Residue replacements in a minibinder against DsbA

The target, thiol:disulfide interchange protein DsbA from Pseudomonas syringae pv. tomato: AEPIESGKQYVELTSAVPVAVPGKIEVIELFWYGCPHCYAFEPTINPWVEKLPSDVNFVRIPAMFGGPWDAHGQLFITLDTMGVEHKVHAAVFEAIQKGGKRLTDKNDMADFVATQGVNKDDFLKTFDSFAVKGKIAQYKELAKKYEVTGVPTMIVNGKYRFDLGSAGGPEKTLQVADQLIDKERAAAKAAK

The starting design, an 87-residue minibinder: MSLLEKINPKSVEDIARLFFELAKSEDKEEDKNKLVEEISKKFSEDEIEAARLEIGDIADLSDEEGQDIYFEALALLNKVVERIKNQ

Co-folded model of the target and the binder:
Amino acid sequence: AEPIESGKQYVELTSAVPVAVPGKIEVIELFWYGCPHCYAFEPTINPWVEKLPSDVNFVRIPAMFGGPWDAHGQLFITLDTMGVEHKVHAAVFEAIQKGGKRLTDKNDMADFVATQGVNKDDFLKTFDSFAVKGKIAQYKELAKKYEVTGVPTMIVNGKYRFDLGSAGGPEKTLQVADQLIDKERAAAKAAK
Amino acid sequence: MSLLEKINPKSVEDIARLFFELAKSEDKEEDKNKLVEEISKKFSEDEIEAARLEIGDIADLSDEEGQDIYFEALALLNKVVERIKNQ
Repeated sequence: AEPIESGKQYVELTSAVPVAVPGKIEVIELFWYGCPHCYAFEPTINPWVEKLPSDVNFVRIPAMFGGPWDAHGQLFITLDTMGVEHKVHAAVFEAIQKGGKRLTDKNDMADFVATQGVNKDDFLKTFDSFAVKGKIAQYKELAKKYEVTGVPTMIVNGKYRFDLGSAGGPEKTLQVADQLIDKERAAAKAAK
Repeated sequence: MSLLEKINPKSVEDIARLFFELAKSEDKEEDKNKLVEEISKKFSEDEIEAARLEIGDIADLSDEEGQDIYFEALALLNKVVERIKNQ
């Protein structure tokens, strides 16, 4: 793989953002269900996530830049809070990207997730919950700290940001992620 | 003169622009459906799927009107894909 450099394939954030799980290397994908590039990235990133070693904590976070971004963000957060987003993730993407379901209305969302085996009433209750509202606020603040302006965007250990454009495509994006993970693993070992 | 004839797309970017212009159009549903049919006969599924990514690259999502046009363009593109698959 080609060696990477700050300012080429990735940038360093102005201020480091603490990771959620101390002792693990955090990798974040900021995404949007309505983004064609995010959808096209799914076949490449998902197998890579499945093979990540146990010292890496991979987290998906919805980017919420207003309008349908926020509606889809709340959809993601609700399903994730219910512990079922991973089961329906592909179906939600497919419904929005190919299936003609905009899924920006709460009741349309509830009807759709019911077809996927998610209890409609539980979905609606969770969607309106304080827990989901809190996560929306948290993720909007994180996106600002990560200095995110587009998706898909990758963040490693709250320090490095990159995307498909800067890295040179889907596969090279994951090669950049692997090298940054190795860099952070080595730094953690040296600090002991 | 139809939008297809006016734009006369020569590239994937031109095809993406065609979908944006059709989405912005005040044409009646029947007239839009005729263009969907014409596009489905002119381009391959691979060309239309490449245009999907280009729509994502060039969309102006900064306001509600741009967001509505974006989703309508994707909806029209999906109708074209469905027509191609049913041929």

The site on the target included a stretch made of W32, G34 and C35 in a loop and P36 and H37 in the helix that follows. Around it lay the helical residues P68, W69, H72, I96, Q97 and K98, and the loop residues R102, T104 and V151. All structures and outcomes described here came from computation, not experiment.

The binder faced this site with helices 4 and 5 and the loop between them. On helix 4, E49 formed a salt bridge with target K98, R52 lay against target P36 and K98, L53 covered target P36 and H37, and D57 hydrogen-bonded to that histidine. Loop residue L61 touched target W32 and W69, while helix 5 contributed Q67, D68, Y70, F71 and N78. A script chose the replacements, all in the binder. Each variant was built from and compared with the best design so far, called the incumbent.

1. Y70F ranked about level with the starting design. On helix 5, the tyrosine had rested against target W32 and hydrogen-bonded to the backbone of target G34. Phenylalanine kept the ring contact but had no hydroxyl for the bond, and binder N78 also lost its packing against target K98. The hydroxyl therefore seemed dispensable in this setting. The starting design remained the incumbent.

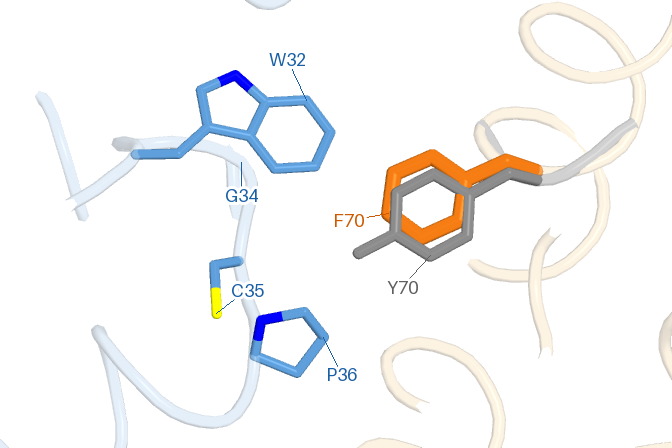
Y70F near target W32, G34, C35 and P36, with the old side chain in gray, the new one in orange and target residues in blue. Dashes in these pictures mark polar contacts in a single prediction; the text counts only contacts that most of the models share.

2. G56L with F71Y ranked far worse. G56 on helix 4 had only grazed target P36, whereas F71 on helix 5 had packed against target P68 and R102. The variant could not be placed reliably on the target, so there were no new contacts to interpret. Either the added bulk at 56 or the new hydroxyl at 71 could have been responsible, and both replacements were dropped.

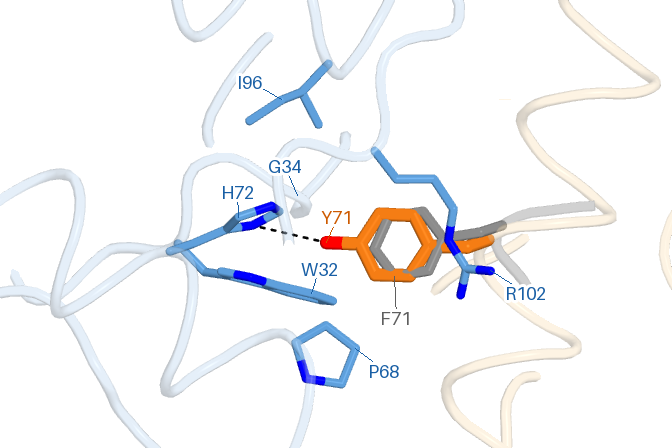
F71Y among target W32, G34, P68, H72, I96 and R102.

3. L74M had a strongly negative predicted effect and was not kept. The leucine, on helix 5, had made no consistent contact with the target, yet with methionine no dependable complex emerged. Methionine is longer and more flexible than leucine, but the contacts did not explain the result.

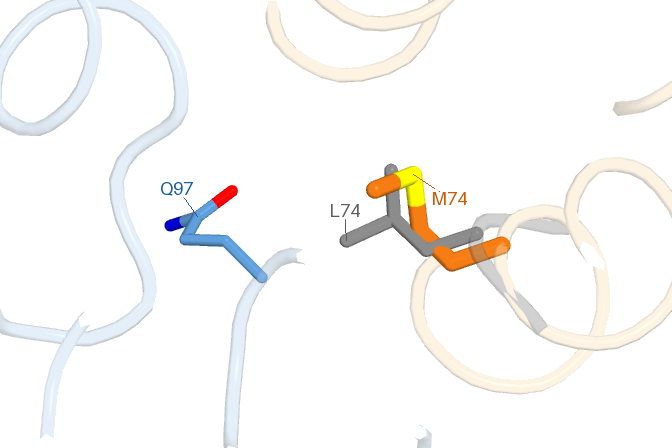
L74M shown with target Q97.

4. D57E also ranked far worse, leaving the incumbent in place. The aspartate on helix 4 had both touched target H37 and hydrogen-bonded to it, while the glutamate variant had no trustworthy bound arrangement. Since both side chains are negatively charged, the result suggested that geometry mattered: an extra methylene may have carried the carboxylate past the spot where it could meet the histidine.

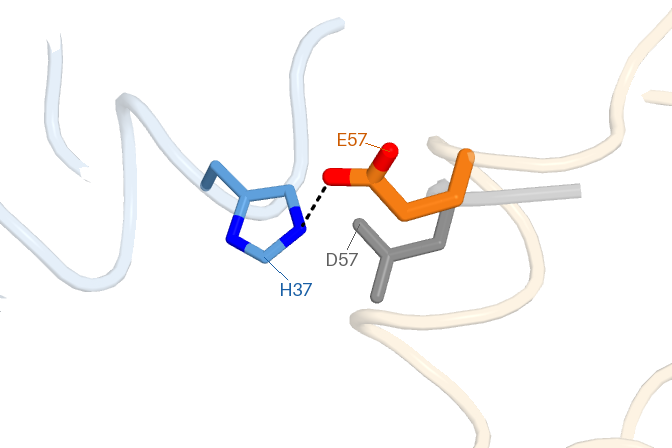
D57E beside target H37.

5. R52W left the ranking essentially unchanged. Arginine had packed against target P36 and K98 and bonded to the backbone of target Q97, at the price of holding a positive charge near the lysine. Tryptophan kept that packing, spread onto target Y39, A40 and Q97, and hydrogen-bonded to Q97. However, target K98 lost its salt bridge with binder E49 and its packing with binder N78. Gains and losses may have cancelled, and arginine stayed.

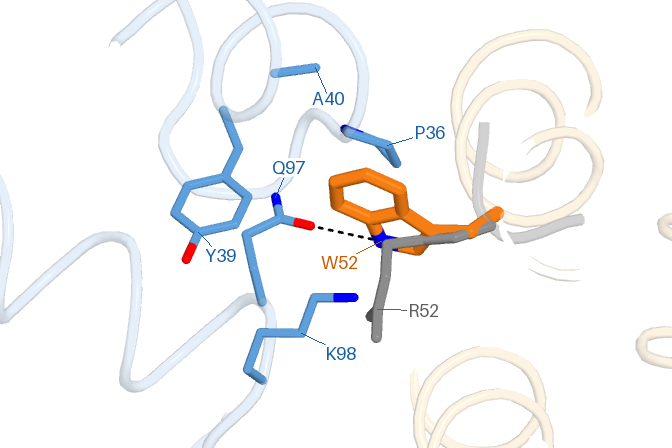
R52W with target P36, Y39, A40, Q97 and K98.

6. N78R ranked worse and was discarded. The asparagine on helix 5 had bonded to the backbone of target Q97 and leaned on target K98; arginine instead touched target G99 and bonded to its backbone. Binder L61, E64 and D68 picked up interactions with target W69, G67 and R102, respectively, and binder R52 no longer held its charge close to target K98. These apparent gains did not compensate, perhaps because the short amide fitted the target's Q97 and K98 more snugly.

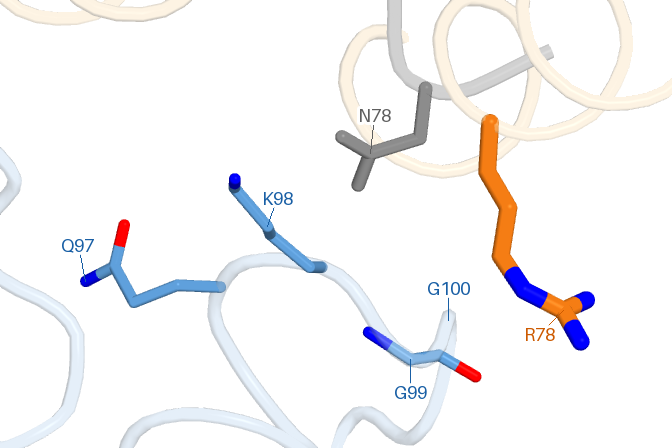
N78R alongside target Q97, K98, G99 and G100.

7. For L53F together with Y70F, the predicted effect was large and negative. Binder L53 had covered target P36 and H37, and Y70 had met target W32 and G34, but the variant's position on the target was too uncertain to assign contacts. Because Y70F alone had been neutral, suspicion fell on L53F or the combination. A rigid ring may not have fitted where leucine did. Neither replacement was retained.

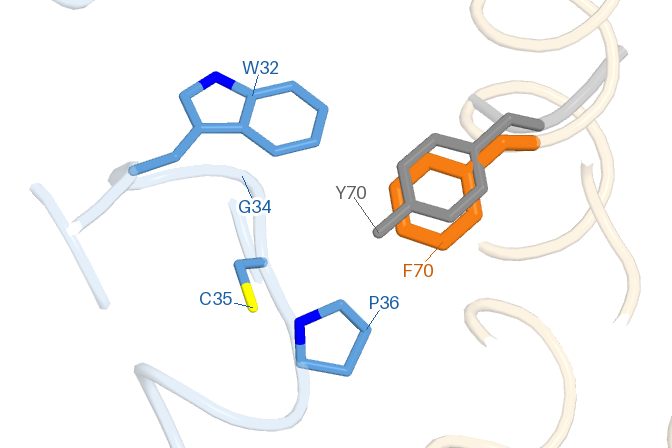
Y70F next to target W32, G34, C35 and P36.

8. Y70E ranked far worse, gave no reliable complex and was rejected. It exchanged the ring that had lain against target W32 for a charged group that is costly to bury. Read beside the neutral Y70F, this suggested that the aromatic surface was the useful part of the tyrosine.

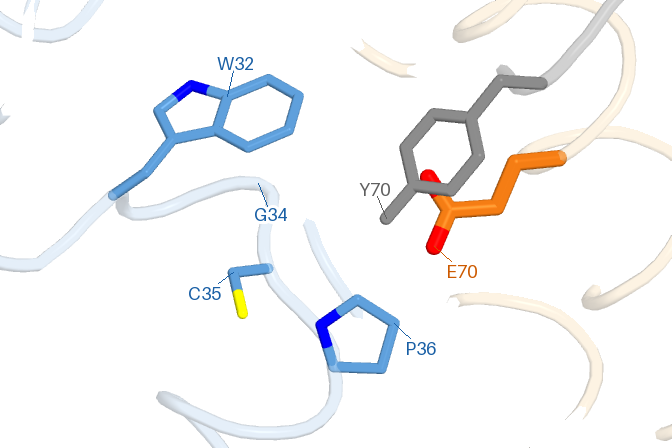
Y70E with target W32, G34, C35 and P36.

9. Q67E ranked slightly better. This helix 5 position packed against target P68 both before and after, so the contacts offered no clear reason for the gain. Glutamate has nearly the shape of glutamine, and its negative charge might have suited the region around target R102, although no salt bridge from it appeared. The variant became the incumbent.

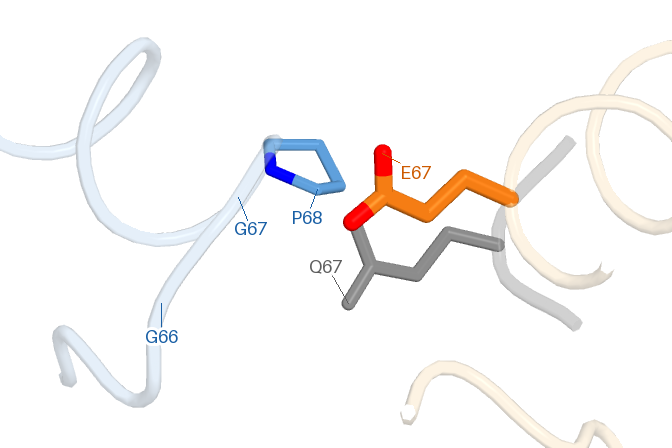
Q67E near target G66, G67 and P68.

10. G56F had a positive predicted effect. Where glycine had scarcely reached target P36, phenylalanine extended from helix 4 to pack against target W32, C35, P36, H37 and W69. The ring probably filled an empty, largely nonpolar hollow, where tryptophan, proline and histidine rings made natural partners. Binder K85 also ceased to sit close to the like charge of target K98. F56 was carried forward with E67.

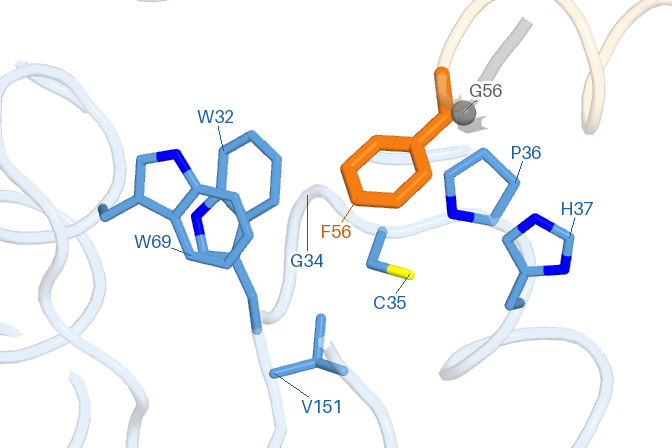
G56F among target W32, G34, C35, P36, H37, W69 and V151.

11. E67T with V81I made no appreciable difference to the ranking. Threonine touched target P68 as glutamate had, and neither valine nor isoleucine at 81, farther along helix 5, engaged the target consistently. Binder F56 lost its contact with target W69. Target P68 appeared to accept several kinds of neighbour, though the paired replacements could have masked each other. The incumbent stood.

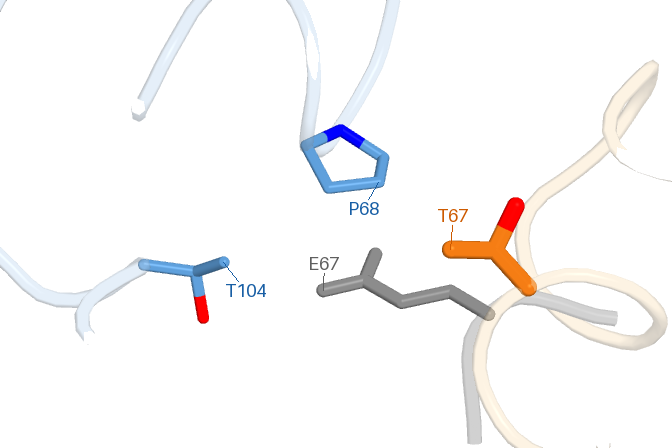
E67T beside target P68 and T104.

12. R52V ranked slightly better and joined F56 and E67 in the incumbent. Valine kept the contact with target P36 but gave up the packing against target K98 and the bond to the backbone of target Q97. It also removed the positive charge near that lysine. Relief of repulsion may have narrowly outweighed the lost contacts, but it was unlikely to be a strong effect, since uncharged tryptophan had brought no net gain.

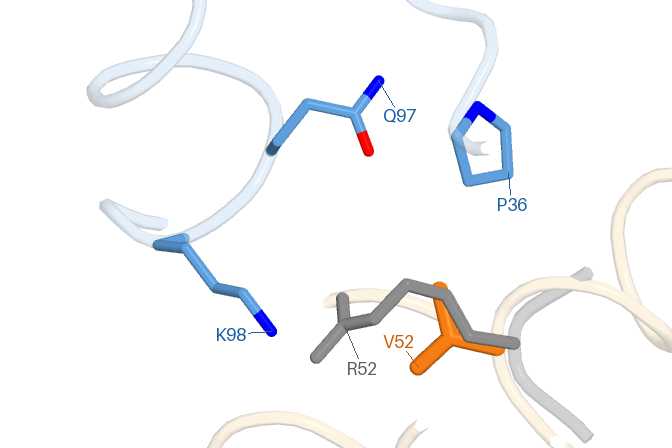
R52V with target P36, Q97 and K98.

13. The predicted effect of D57Q was strongly negative. Aspartate had hydrogen-bonded to target H37, whereas glutamine hardly reached it. Elsewhere, binder E67 gained a bond to target T104, and binder F71 traded target W32 for H72. Both longer side chains tried at 57, one charged and one neutral, had now fared badly, which pointed to a need for aspartate's short reach. D57 was retained.

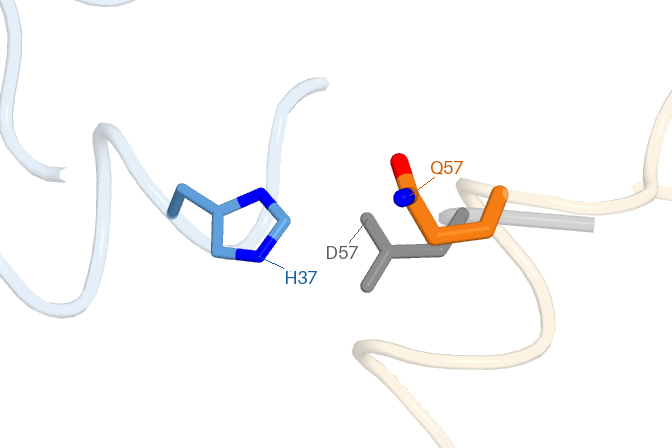
D57Q shown with target H37.

14. F56V ranked far worse and was set aside. Valine touched only target P36, abandoning the ring's contacts with target W32, C35, H37 and W69. Binder E49 also lost its salt bridge with target K98, D57 its bond to target H37, and D68 its backbone bond to target R102. New contacts from binder E67, Y70 and F71 did not make up for this. The large ring seemed both to fill the hollow and to keep neighbouring polar groups aligned.

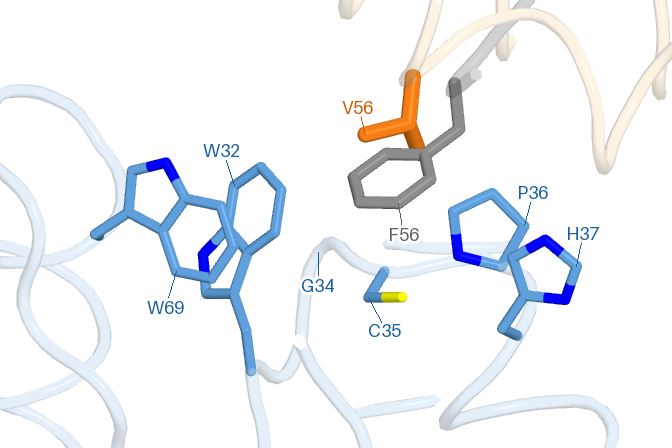
F56V among target W32, G34, C35, P36, H37 and W69.

15. F71I likewise ranked far worse and was not adopted. In the incumbent, the phenylalanine had nestled against target W32, P68 and R102; with isoleucine, the binder found no convincing placement. A flat ring can lie along proline and arginine in a way that a shorter, branched side chain probably could not. The poor variant containing F71Y was also compatible with a demanding position, though it carried a second replacement.

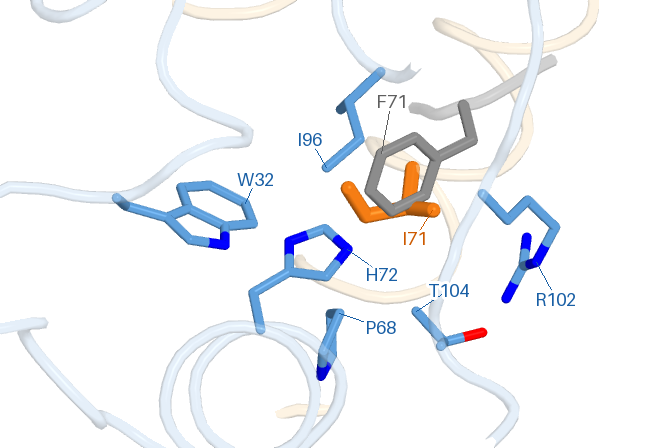
F71I with target W32, P68, H72, I96, R102 and T104.

16. L61I was about neutral, so leucine stayed. In the incumbent this loop residue had touched target W32, and isoleucine reached target W69 as well. Binder L53 gained a backbone bond to target H37 and binder E67 a bond to target T104, while binder D68 lost its backbone bond to target R102 and binder F71 left target W32. Either aliphatic isomer seemed adequate beside the tryptophans.

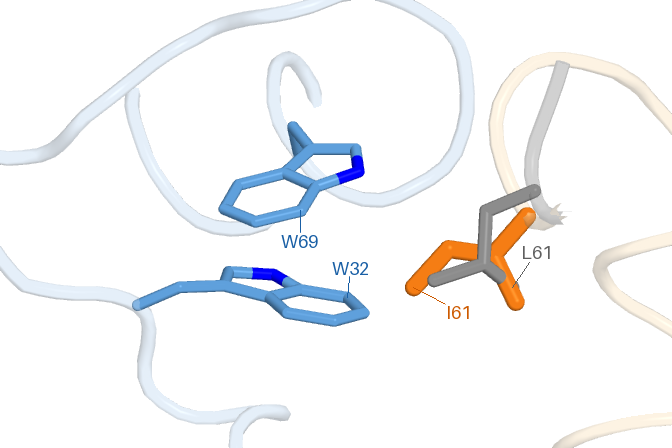
L61I next to target W32 and W69.

17. V52R with L74M ranked better, and both replacements were kept. Arginine added packing against target K98 to the P36 contact that valine had made, bringing back the nearby like charge. Leucine at 74 had only brushed target I96 and Q97, but methionine packed against target P36. Binder D57 gained packing against target H37, and binder Y70 took over from F71 at target W32. Because V52R undid variant 12, this design differed from the lower-ranked variant 10 only by L74M, which indirectly credited the methionine. The same replacement had done very poorly in variant 3, before E67 and F56 were present. Perhaps F56 seated the binder so that methionine could reach the proline.

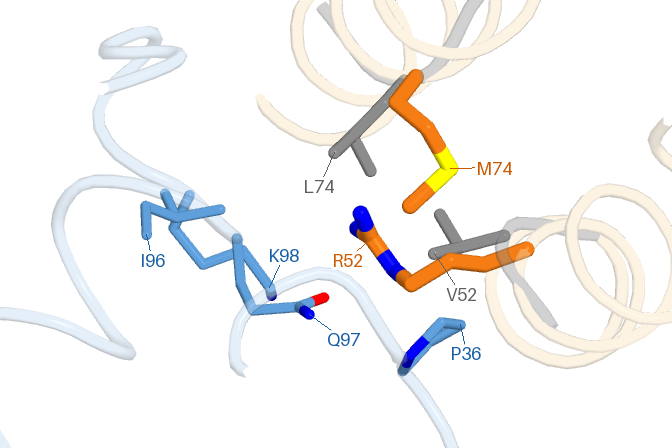
V52R and L74M with target P36, I96, Q97 and K98.

Variant 17 was the best design overall. Its net replacements were G56F, Q67E and L74M, it ranked far better than the start, and its interface was predicted with confidence.

The final sequence: MSLLEKINPKSVEDIARLFFELAKSEDKEEDKNKLVEEISKKFSEDEIEAARLEIFDIADLSDEEGEDIYFEAMALLNKVVERIKNQ

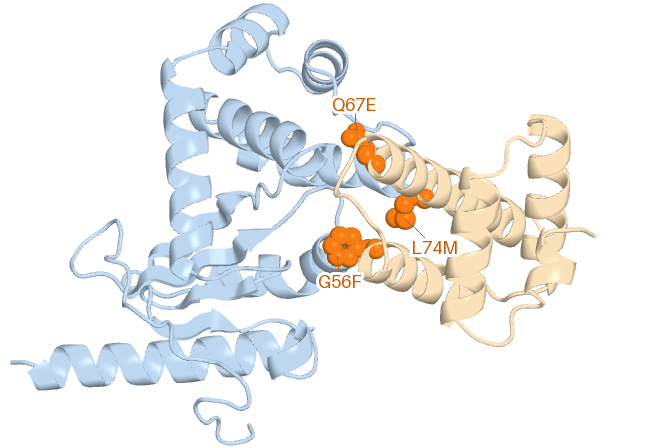
The whole final complex, with the target in pale blue, the binder in pale orange and side chains that differ from the start as orange spheres.

Taken together, the predictions favored a binder that covered target W32, C35, P36 and H37 with nonpolar side chains. At the centre was a large aromatic ring at binder position 56, supported by leucine at 53, leucine or isoleucine at 61, and tyrosine or phenylalanine at 70. Methionine at 74 was favored only with F56 and E67 already in place. Phenylalanine at 71 was preferred against target P68 and R102, and aspartate at 57 for the hydrogen bond to target H37.

Around that centre, the best model kept salt bridges from binder E49 to target K98 and from binder D68 to target R102, with asparagine at 78 meeting the backbone of target Q97. Binder positions 52 and 67 were more permissive, with a slight predicted preference for glutamate at 67. The predictions argued against a small side chain at 56, a longer one at 57, a carboxylate at 70, isoleucine at 71, arginine at 78 and, less certainly, phenylalanine at 53.